The antibody in this exercise covers a mixed surface on a DUF493 domain-containing protein from Campylobacterales. The patch takes in one side of a helix, neighbouring strands and a lysine-rich loop, with hydrophobic side chains lying among charged ones.

Target sequence: MIDLSKETLALNYPCTWIYKLVCHHEKDIKEIVVDVLKTREHSVKESKTSSKGKYKSYSLELLVHNEDDRKELYKLLSDHEHIKMII

Starting antibody Fv: VH: EVQLVESGGGVVQPGGSLRLSCVASGFTFSDASFNWVRQAPGKGLEWVAFVGIFAGVEYYAESVRGRFTISRDDSKNTVFLQMDSLRPEDTAIYYCAKLYFEIDDDGLIIGLAHWGQGTLVTVSS VL: QSALTQPASVSGSPGQSITISCTGTTSDVRDFDDVSWYQQHPGKAPKAIIFDDSVRPSGISNRFSGSKFGNTASLTISGLQAEDEADYYCAALGKFPYWLFGGGTKVTVL

In silico complex, binder last:
């Protein structure tokens, strides 16, 4: 039996990646995502709202071209003033 | 049981280097994010650095940016802090702390849930 | 200066209640939403006692309670005991993952 659970899976680029974003409910996620992605194709779906309604989480899905692209996008999203955190 | 054990502290002259280690157990290491927090003698807590679950996700306090490098080796369940160009004001106990967060129907819960016992770094002539 | 202001010390007698304040000194009070509290006995590592302004982790006595109004968070210790003599730190996130700590409050049990 080959134990694939012990191998580190490398991503095959380009691939679809999902970032889970948390921001305050009053912020416009579409505006935030356009600030970072400009014209890159993507989709955004709301995932969860906290019970107090103060935060919302979103799933941002898009094609990433290589590992540097994925890491750079993470940092750009994480550094955005209206992103509370990335899960 | 979550455990974090720091090591690598010692006495070093200004301008010197040290590498701290934090060996973790009792949870899935690859799912966790970690912080270094330091405490100068007789002083309060100061956040130093953060490493996330993805490679290349590292953040630093302004006071250490460019001199310290946080990293992780998931195969060894270990977080590192490489400290270069050390200054007397870097003298402190350095703690490794595991981030906890949760988003659910009860809200956002975030904090430094688990701490190691710390390792002492002394920078003096 | 510390971004979070705490009194340097608070004292009380056994059985009394004490309250430690933590006031945000940053320009953006909205980032002062997720206050956590840490207890540190002399020579020991910090221990998390409150998350999310008021949530106690498992194993933390219900004598510890937290609250927040505006830019001020409060930790209340009821039924003060000798073991509560320690330093207490509030913490909040400014921009994730940047943690801000208060200067600490030394609690003395008379």
């Amino acid at each position: 039996m080959i134990d694939l659970s012990k191998e580190t899976l490398a991503l095959n680029y380009p691939c679809t990646w999902i970032y889970k974003l948390v921001c305050h409910h009053e912020k416009d996620i579409k505006e935030i995502v356009v600030d970072v992605l400009k014209t890159r194709e993507h989709s955004v779906k709301e995932s969860k709202t906290s019970s107090k309604g103060k935060y919302k989480s979103y799933s941002l899905e898009l094609l990433v071209h290589n590992e540097d692209d994925r890491k750079e996008l993470y940092k750009l999203l994480s550094d955005h003033e209206h992103i509370k955190m990335i899960i | 049981e979550v455990q974090l054990v720091e090591s690598g502290g010692g006495v070093v002259q200004p301008g010197g280097s040290l590498r701290l280690s934090c060996v973790a157990s009792g949870f899935t290491f690859s799912d966790a994010s970690f912080n270094w927090v330091r405490q100068a003698p007789g002083k309060g807590l100061e956040w130093v650095a953060f490493v996330g679950i993805f490679a290349g996700v590292e953040y630093y306090a302004e006071s250490v940016r460019g001199r310290f490098t946080i990293s992780r080796d998931d195969s060894k369940n270990t977080v590192f802090l490489q400290m270069d160009s050390l200054r007397p004001e870097d003298t402190a106990i350095y703690y490794c702390a595991k981030l906890y967060f949760e988003i659910d129907d009860d809200g956002l819960i975030i904090g430094l849930a688990h701490w190691g016992q710390g390792t002492l770094v002394t920078v003096s002539s | 200066q510390s971004a979070l202001t705490q009194p340097a010390s608070v004292s009380g007698s056994p059985g009394q209640s004490i309250t430690i304040s933590c006031t945000g000194t940053t320009s953006d009070v909205r980032d002062f939403d997720d206050v956590s509290w840490y207890q540190q006995h002399p020579g020991k590592a910090p221990k998390a006692i409150i998350f999310d302004d008021s949530v106690r982790p498992s194993g933390i006595s219900n004598r510890f309670s937290g609250s927040k109004f505006g830019n001020t968070a409060s930790l209340t210790i009821s039924g003060l005991q000798a073991e509560d003599e320690a330093d207490y730190y509030c913490a909040a996130l400014g921009k994730f993952p940047y943690w801000l700590f208060g200067g600490g409050t030394k609690v003395t049990v008379l």

Numbering is sequential along each chain, and antibody residues are marked heavy or light. Structures and outcomes alike come from computation, with nothing measured. Each variant is compared with the baseline, the best design up to that point.

Problem: Light Arg30, in CDR-L1, has no steady contact with the target. What does Arg30Lys do?

Solution: Predicted binding is essentially unchanged, and the baseline stays. Lysine finds no lasting partner either, and it preserves the positive charge.

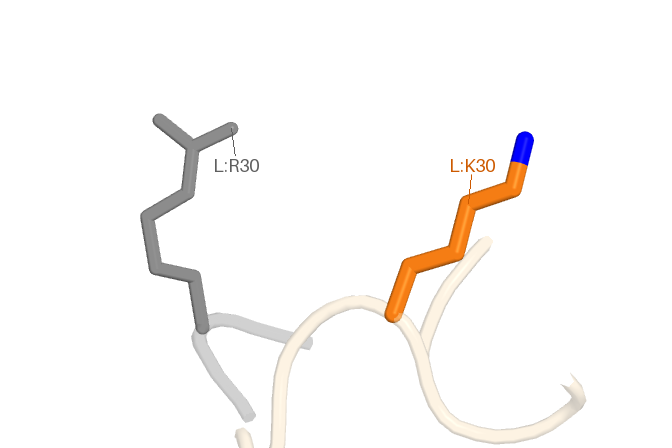
Light Arg30Lys, with no target residue near enough to draw; close-ups show the old side chain in gray, the new in orange and target residues in blue. Only one of the repeated predictions is pictured each time, with dashes for its possible hydrogen bonds; the discussion ignores those that don't recur across predictions.

Problem: Heavy Asp105, in CDR-H3, hydrogen bonds through its backbone to target Ser51. How does the longer Asp105Glu fare?

Solution: The modelled interface holds about level, so the edit is set aside. Glutamate only grazes target Lys48 and Ser51, suggesting that the original bonds contribute little here.

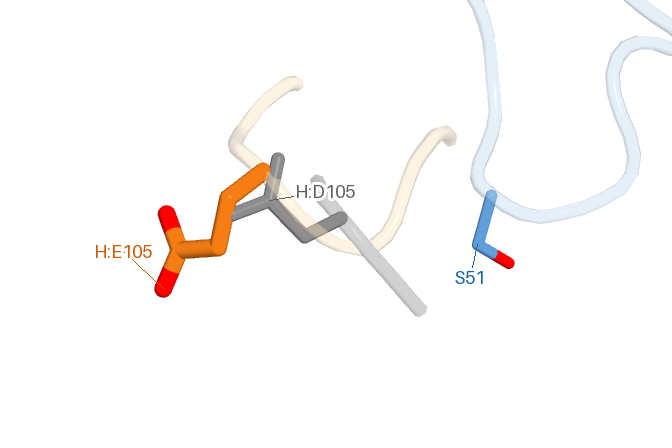
Heavy Asp105Glu beside target Ser51.

Problem: Heavy Phe101, in CDR-H3, rests against target Met85 and Ile87. What follows from Phe101Met?

Solution: Predicted affinity barely moves, and phenylalanine remains. Methionine keeps the Met85 contact but lets go of Ile87, so a flexible hydrophobic chain seems an adequate substitute.

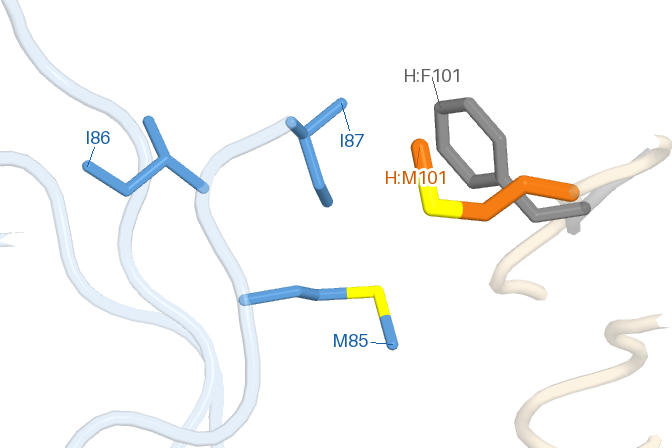
Heavy Phe101Met with target Met85, Ile86 and Ile87.

Problem: Heavy Gly56, in CDR-H2, just brushes Lys71 on the target's helix. What happens with Gly56His?

Solution: The modelled interface improves, and this variant becomes the baseline. Histidine hydrogen bonds to the backbone of Lys71 and lies against both Lys71 and target Lys75. Lysines have long hydrocarbon stems, which probably suit a flat ring with polar edges. Elsewhere, light Leu93 and Gly94 gain backbone hydrogen bonds to target Lys84.

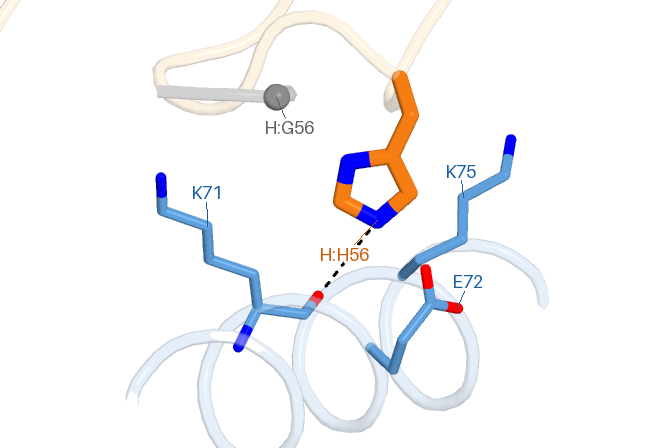
Heavy Gly56His with target Lys71, Glu72 and Lys75.

Problem: Heavy Tyr59, in CDR-H2, hydrogen bonds to target Ser78 and Asp79. What is the effect of Tyr59Ile?

Solution: Predicted binding is reduced, so tyrosine stays. Isoleucine makes no steady contact and the pose shifts. Light Lys95 gains a salt bridge to Asp79, but heavy Phe54 and His56 lose packing on target Tyr74 and Lys71, respectively. The tyrosine's bonds may help seat the loop on the helix.

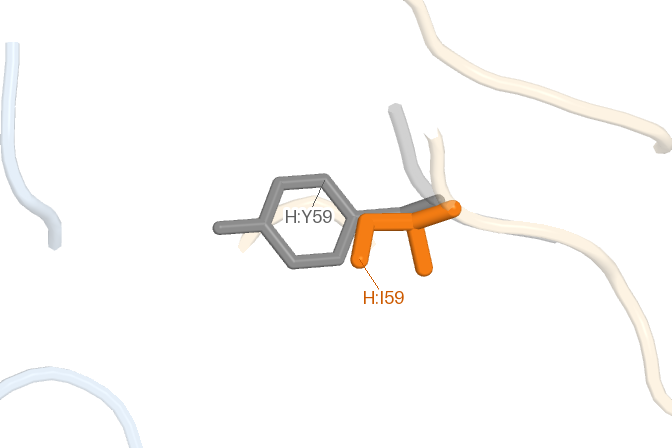
Heavy Tyr59Ile, with no target residue near enough to draw.

Problem: Heavy Tyr59Phe keeps the ring and removes the hydroxyl that can bond to target Ser78 and Asp79. How does that compare?

Solution: The edit is computed to be unfavorable and is dropped. Phenylalanine only skims Ser78, and the pose moves again, with the salt bridge to target Lys54 passing from light Asp33 to light Asp52. A ring alone appears insufficient at this polar end of the helix.

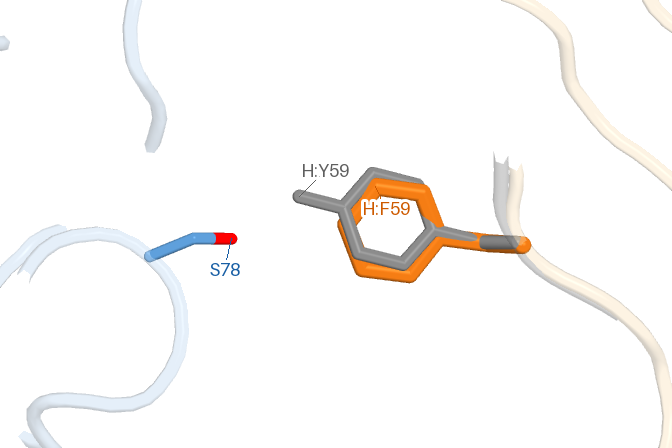
Heavy Tyr59Phe beside target Ser78.

Problem: Light Asp34, in CDR-L1, forms a hydrogen bond with target Tyr55 and a salt bridge with target Lys84. Where does Asp34Glu lead?

Solution: The modelled interface deteriorates, leaving the baseline as it is. Glutamate retains both interactions and adds packing on Tyr55, so the contacts do not explain the decline.

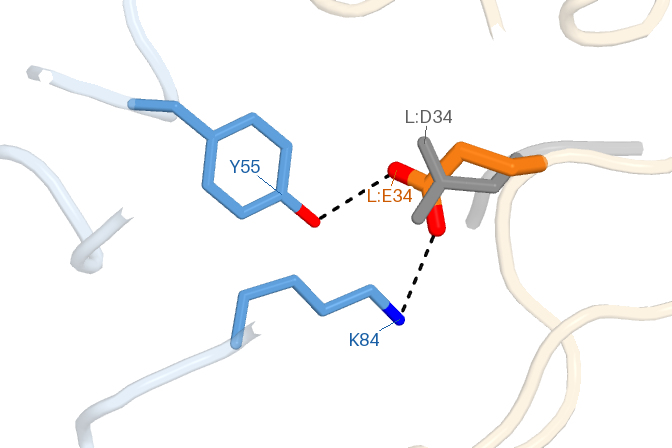
Light Asp34Glu with target Tyr55 and Lys84.

Problem: Heavy Ile103, in CDR-H3, sits against target Ile87. What does Ile103Phe change?

Solution: Predicted affinity rises, and the edit joins heavy His56 in the baseline. The ring keeps Ile87 and extends to Val22 and Ser57 on the target's strands. It likely covers a largely hydrophobic patch that isoleucine only partly reaches.

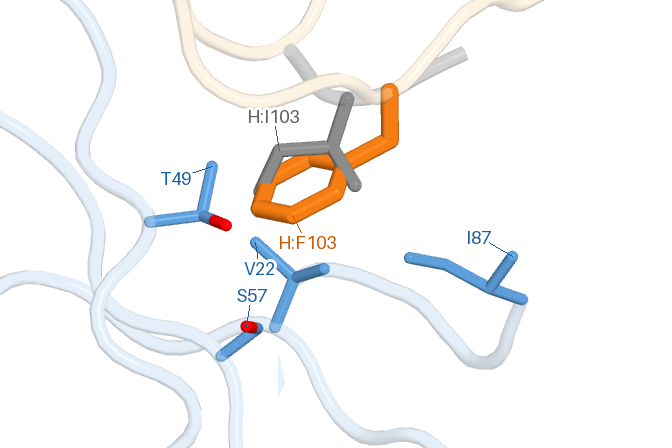
Heavy Ile103Phe with target Val22, Thr49, Ser57 and Ile87.

Problem: Light Asp33, in CDR-L1, makes a salt bridge with target Lys54. What comes of Asp33Glu?

Solution: Predicted binding is about the same, and aspartate is retained. Glutamate gives up the salt bridge for hydrogen bonds to target His24 and Tyr55, apparently an even trade between polar partners.

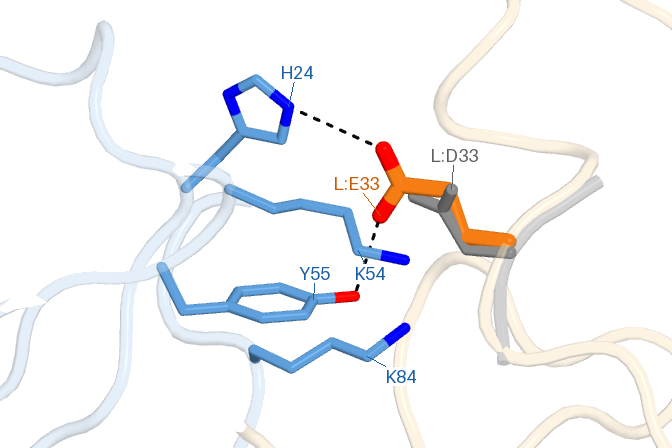
Light Asp33Glu with target His24, Lys54, Tyr55 and Lys84.

Problem: Light Phe96, in CDR-L3, leans on target Met85. How does the polar Phe96Gln perform?

Solution: Predicted affinity falls sharply, and the edit is discarded. Glutamine leaves Met85 and merely brushes target Ser78 and His80. The backbone bonds from light Leu93 and Gly94 to target Lys84 disappear, as does heavy Ile53's packing on target Tyr74. The phenyl ring may both cover the methionine and position its own loop.

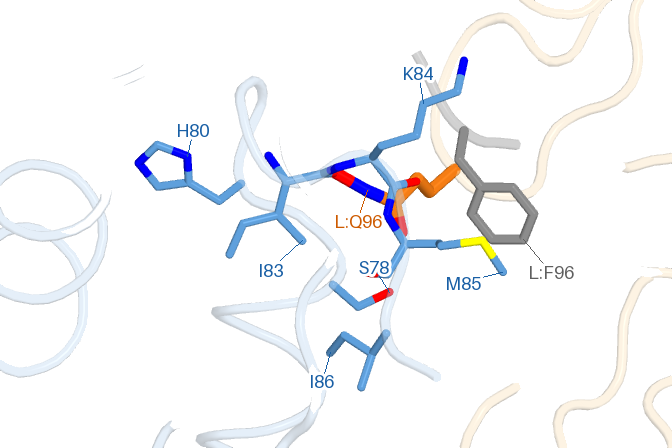
Light Phe96Gln with target Ser78, His80, Lys84 and Met85 among the residues drawn.

Problem: Heavy Phe103 spans target Val22, Ser57 and Ile87. What results from Phe103Thr?

Solution: The modelled interface deteriorates badly, so phenylalanine stays. Threonine reaches only Ile87. Like isoleucine it branches near the backbone, but it is smaller and more polar, which supports the idea that this patch favors broad hydrophobic coverage.

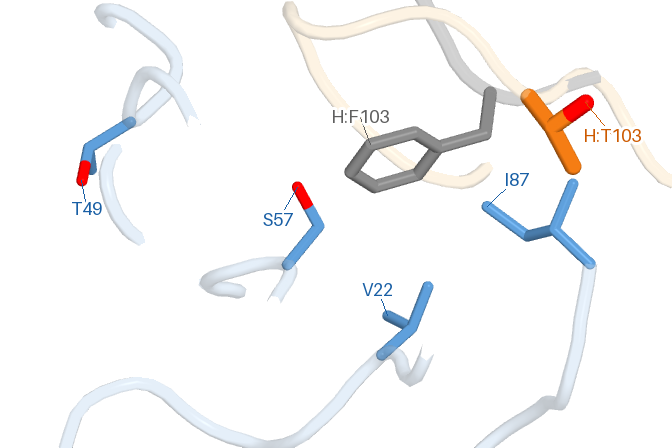
Heavy Phe103Thr with target Val22, Thr49, Ser57 and Ile87.

Problem: Heavy His56 bonds to the backbone of target Lys71 and rests on Lys71 and Lys75. With heavy Phe103 now present, what does the reversion His56Gly do?

Solution: It is computed to be strongly unfavorable, and histidine is kept. Glycine has no steady contact, and its neighbours heavy Ile53, Phe54 and Val57 lose packing along the helix. Heavy Tyr59 and light Lys95 pick up some packing, but histidine seems to steady much of CDR-H2.

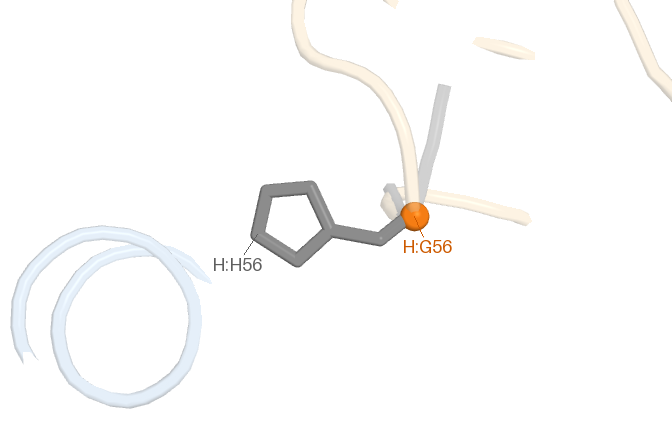
Heavy His56Gly, with no target residue near enough to draw.

Problem: Heavy Asp106, in CDR-H3, lies at the fringe of target Ser51 and Lys52. What happens when Asp106Gln removes its charge?

Solution: The modelled interface shows no real change, and the baseline stands. Glutamine makes a backbone hydrogen bond to Ser51, but the side chain itself appears to matter little.

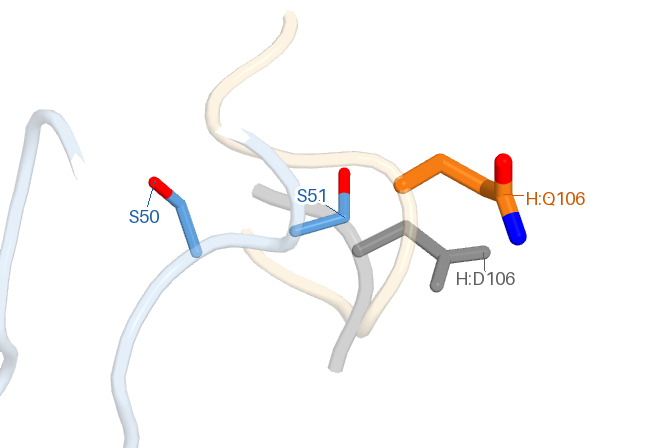
Heavy Asp106Gln with target Ser50 and Ser51.

Problem: Heavy Tyr59 still bonds to target Ser78 and Asp79. How does Tyr59Ser, with a hydroxyl on a short side chain, turn out?

Solution: Predicted binding is greatly reduced, and tyrosine remains. Serine has no lasting contact, though light Asp33 gains a hydrogen bond to target Tyr55. Together with the isoleucine and phenylalanine variants, this suggests that the site needs both a hydroxyl and the reach to deliver it.

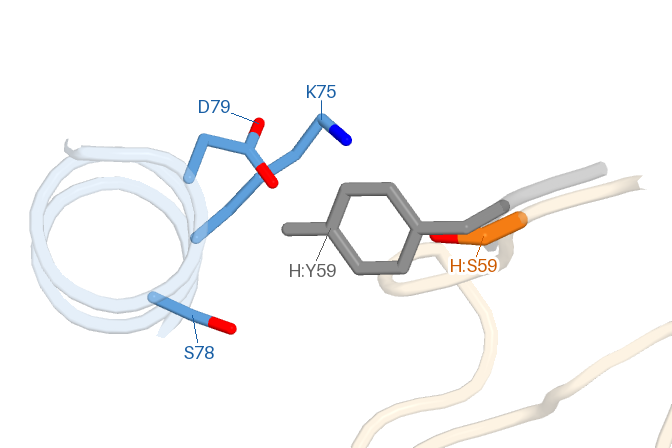
Heavy Tyr59Ser with target Lys75, Ser78 and Asp79.

Problem: Heavy Phe101 packs against target Met85 and Ile87. What does adding a hydroxyl through Phe101Tyr do?

Solution: Predicted binding is improved, and Tyr101 enters the baseline alongside heavy His56 and Phe103. Tyrosine touches the same residues and shows no new hydrogen bond to the target, so the contacts leave the gain unexplained.

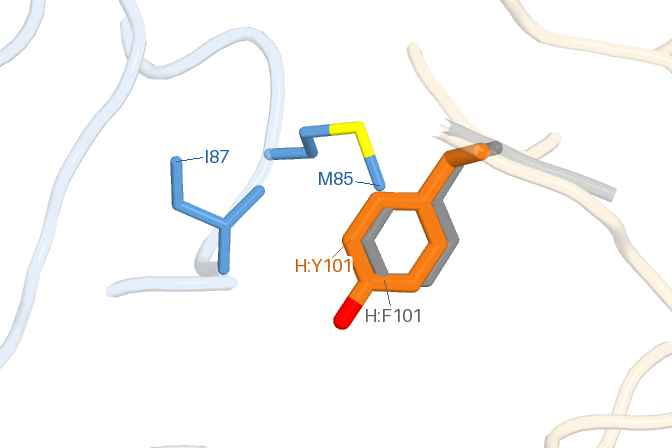
Heavy Phe101Tyr with target Met85 and Ile87.

Problem: Light Asp34 continues to pair with target Tyr55 and Lys84. How does Asp34Glu behave now that the baseline carries heavy Tyr101 and Phe103?

Solution: This time predicted affinity is roughly unchanged, and aspartate stays. Glutamate keeps both partners, packs on Tyr55 and adds a salt bridge to target Lys54. That bridge might offset a cost of the longer chain, but in neither setting do extra contacts bring a predicted gain.

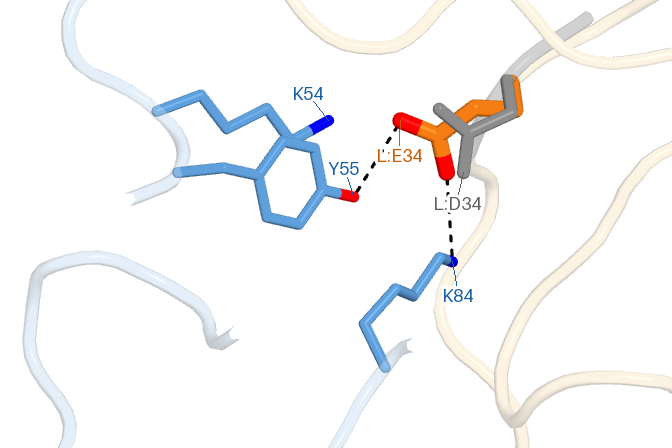
Light Asp34Glu with target Lys54, Tyr55 and Lys84.

Problem: Light Phe96 lies against target Met85. What is the result of the larger aromatic in Phe96Trp?

Solution: Predicted affinity falls steeply, and the variant is set aside. Tryptophan packs on Met85 and target Lys84, yet light Leu93 and Gly94 lose their backbone bonds to Lys84, just as with glutamine. Heavy Phe103 also slips off target Ile87, while heavy Asp106 gains a backbone bond to target Ser51. The site probably requires phenylalanine's shape as well as its hydrophobicity.

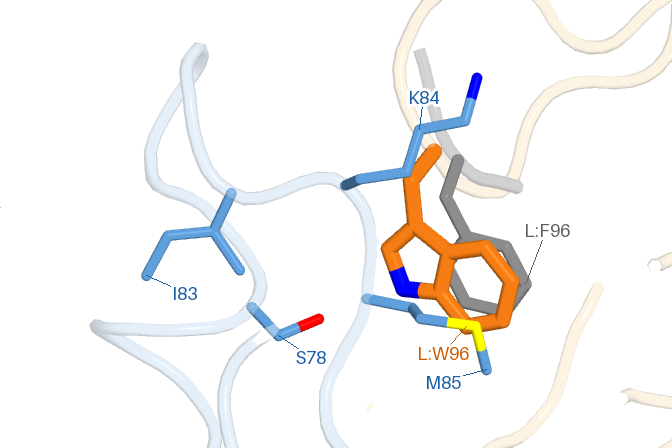
Light Phe96Trp with target Ser78, Ile83, Lys84 and Met85.

Problem: Heavy Ile53, in CDR-H2, rests on target Tyr74. What does Ile53Lys bring?

Solution: The modelled interface deteriorates severely, and isoleucine is kept. Lysine finds no steady partner, and the loop's contacts rearrange: heavy Phe54 and His56 lose target Lys71, while heavy Ala55 and Val57 take it up and heavy Glu58 bonds through its backbone to target Lys75. Losing hydrophobic packing and placing a positive charge near a lysine-bearing helix could both contribute.

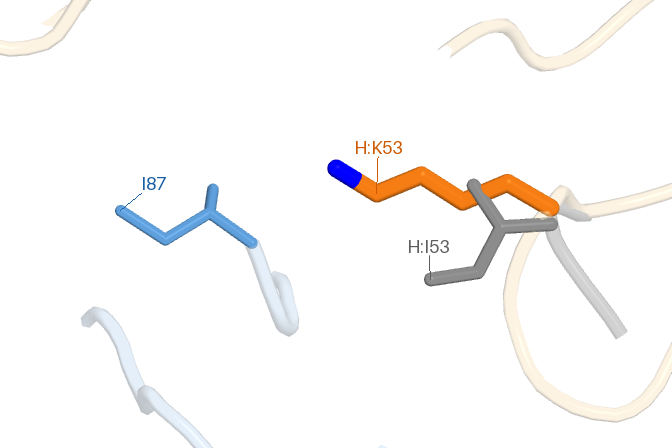
Heavy Ile53Lys, with target Ile87 drawn.

The best design overall carries heavy Gly56His, Phe101Tyr and Ile103Phe, with the light chain unaltered. Its predicted binding is much improved over the start, although the modelled interface has only moderate confidence.

Final antibody Fv: VH: EVQLVESGGGVVQPGGSLRLSCVASGFTFSDASFNWVRQAPGKGLEWVAFVGIFAHVEYYAESVRGRFTISRDDSKNTVFLQMDSLRPEDTAIYYCAKLYYEFDDDGLIIGLAHWGQGTLVTVSS VL: QSALTQPASVSGSPGQSITISCTGTTSDVRDFDDVSWYQQHPGKAPKAIIFDDSVRPSGISNRFSGSKFGNTASLTISGLQAEDEADYYCAALGKFPYWLFGGGTKVTVL

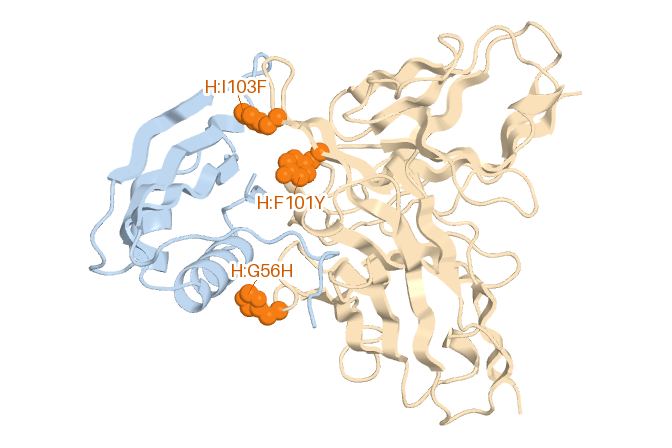
The final complex, with the target in pale blue, the antibody in pale orange and side chains that differ from the start as orange spheres.

Along the target's helix, the predictions favor hydrophobic packing on Tyr74, supplied by heavy Ile53, Phe54 and Val57. They also favor histidine at heavy 56, against target Lys71 and Lys75, and tyrosine at heavy 59 to reach target Ser78 and Asp79.

Over the strands and the target's C-terminal end, they favor well-fitted aromatics: phenylalanine at heavy 103 across Val22, Ser57 and Ile87, tyrosine at heavy 101 on Met85 and Ile87, and phenylalanine at light 96 on Met85. Light Asp33 and Asp34 complement target Lys54 and Lys84, with no predicted benefit from lengthening either. Light 30 and heavy 105 and 106 tolerate the modest edits tried.

The computed results argue against lysine at heavy 53, glycine at heavy 56, shortening heavy Tyr59 or removing its hydroxyl, and a small polar residue at heavy 103. At light 96 they disfavor both glutamine and tryptophan, each of which costs CDR-L3 its backbone hydrogen bonds to target Lys84.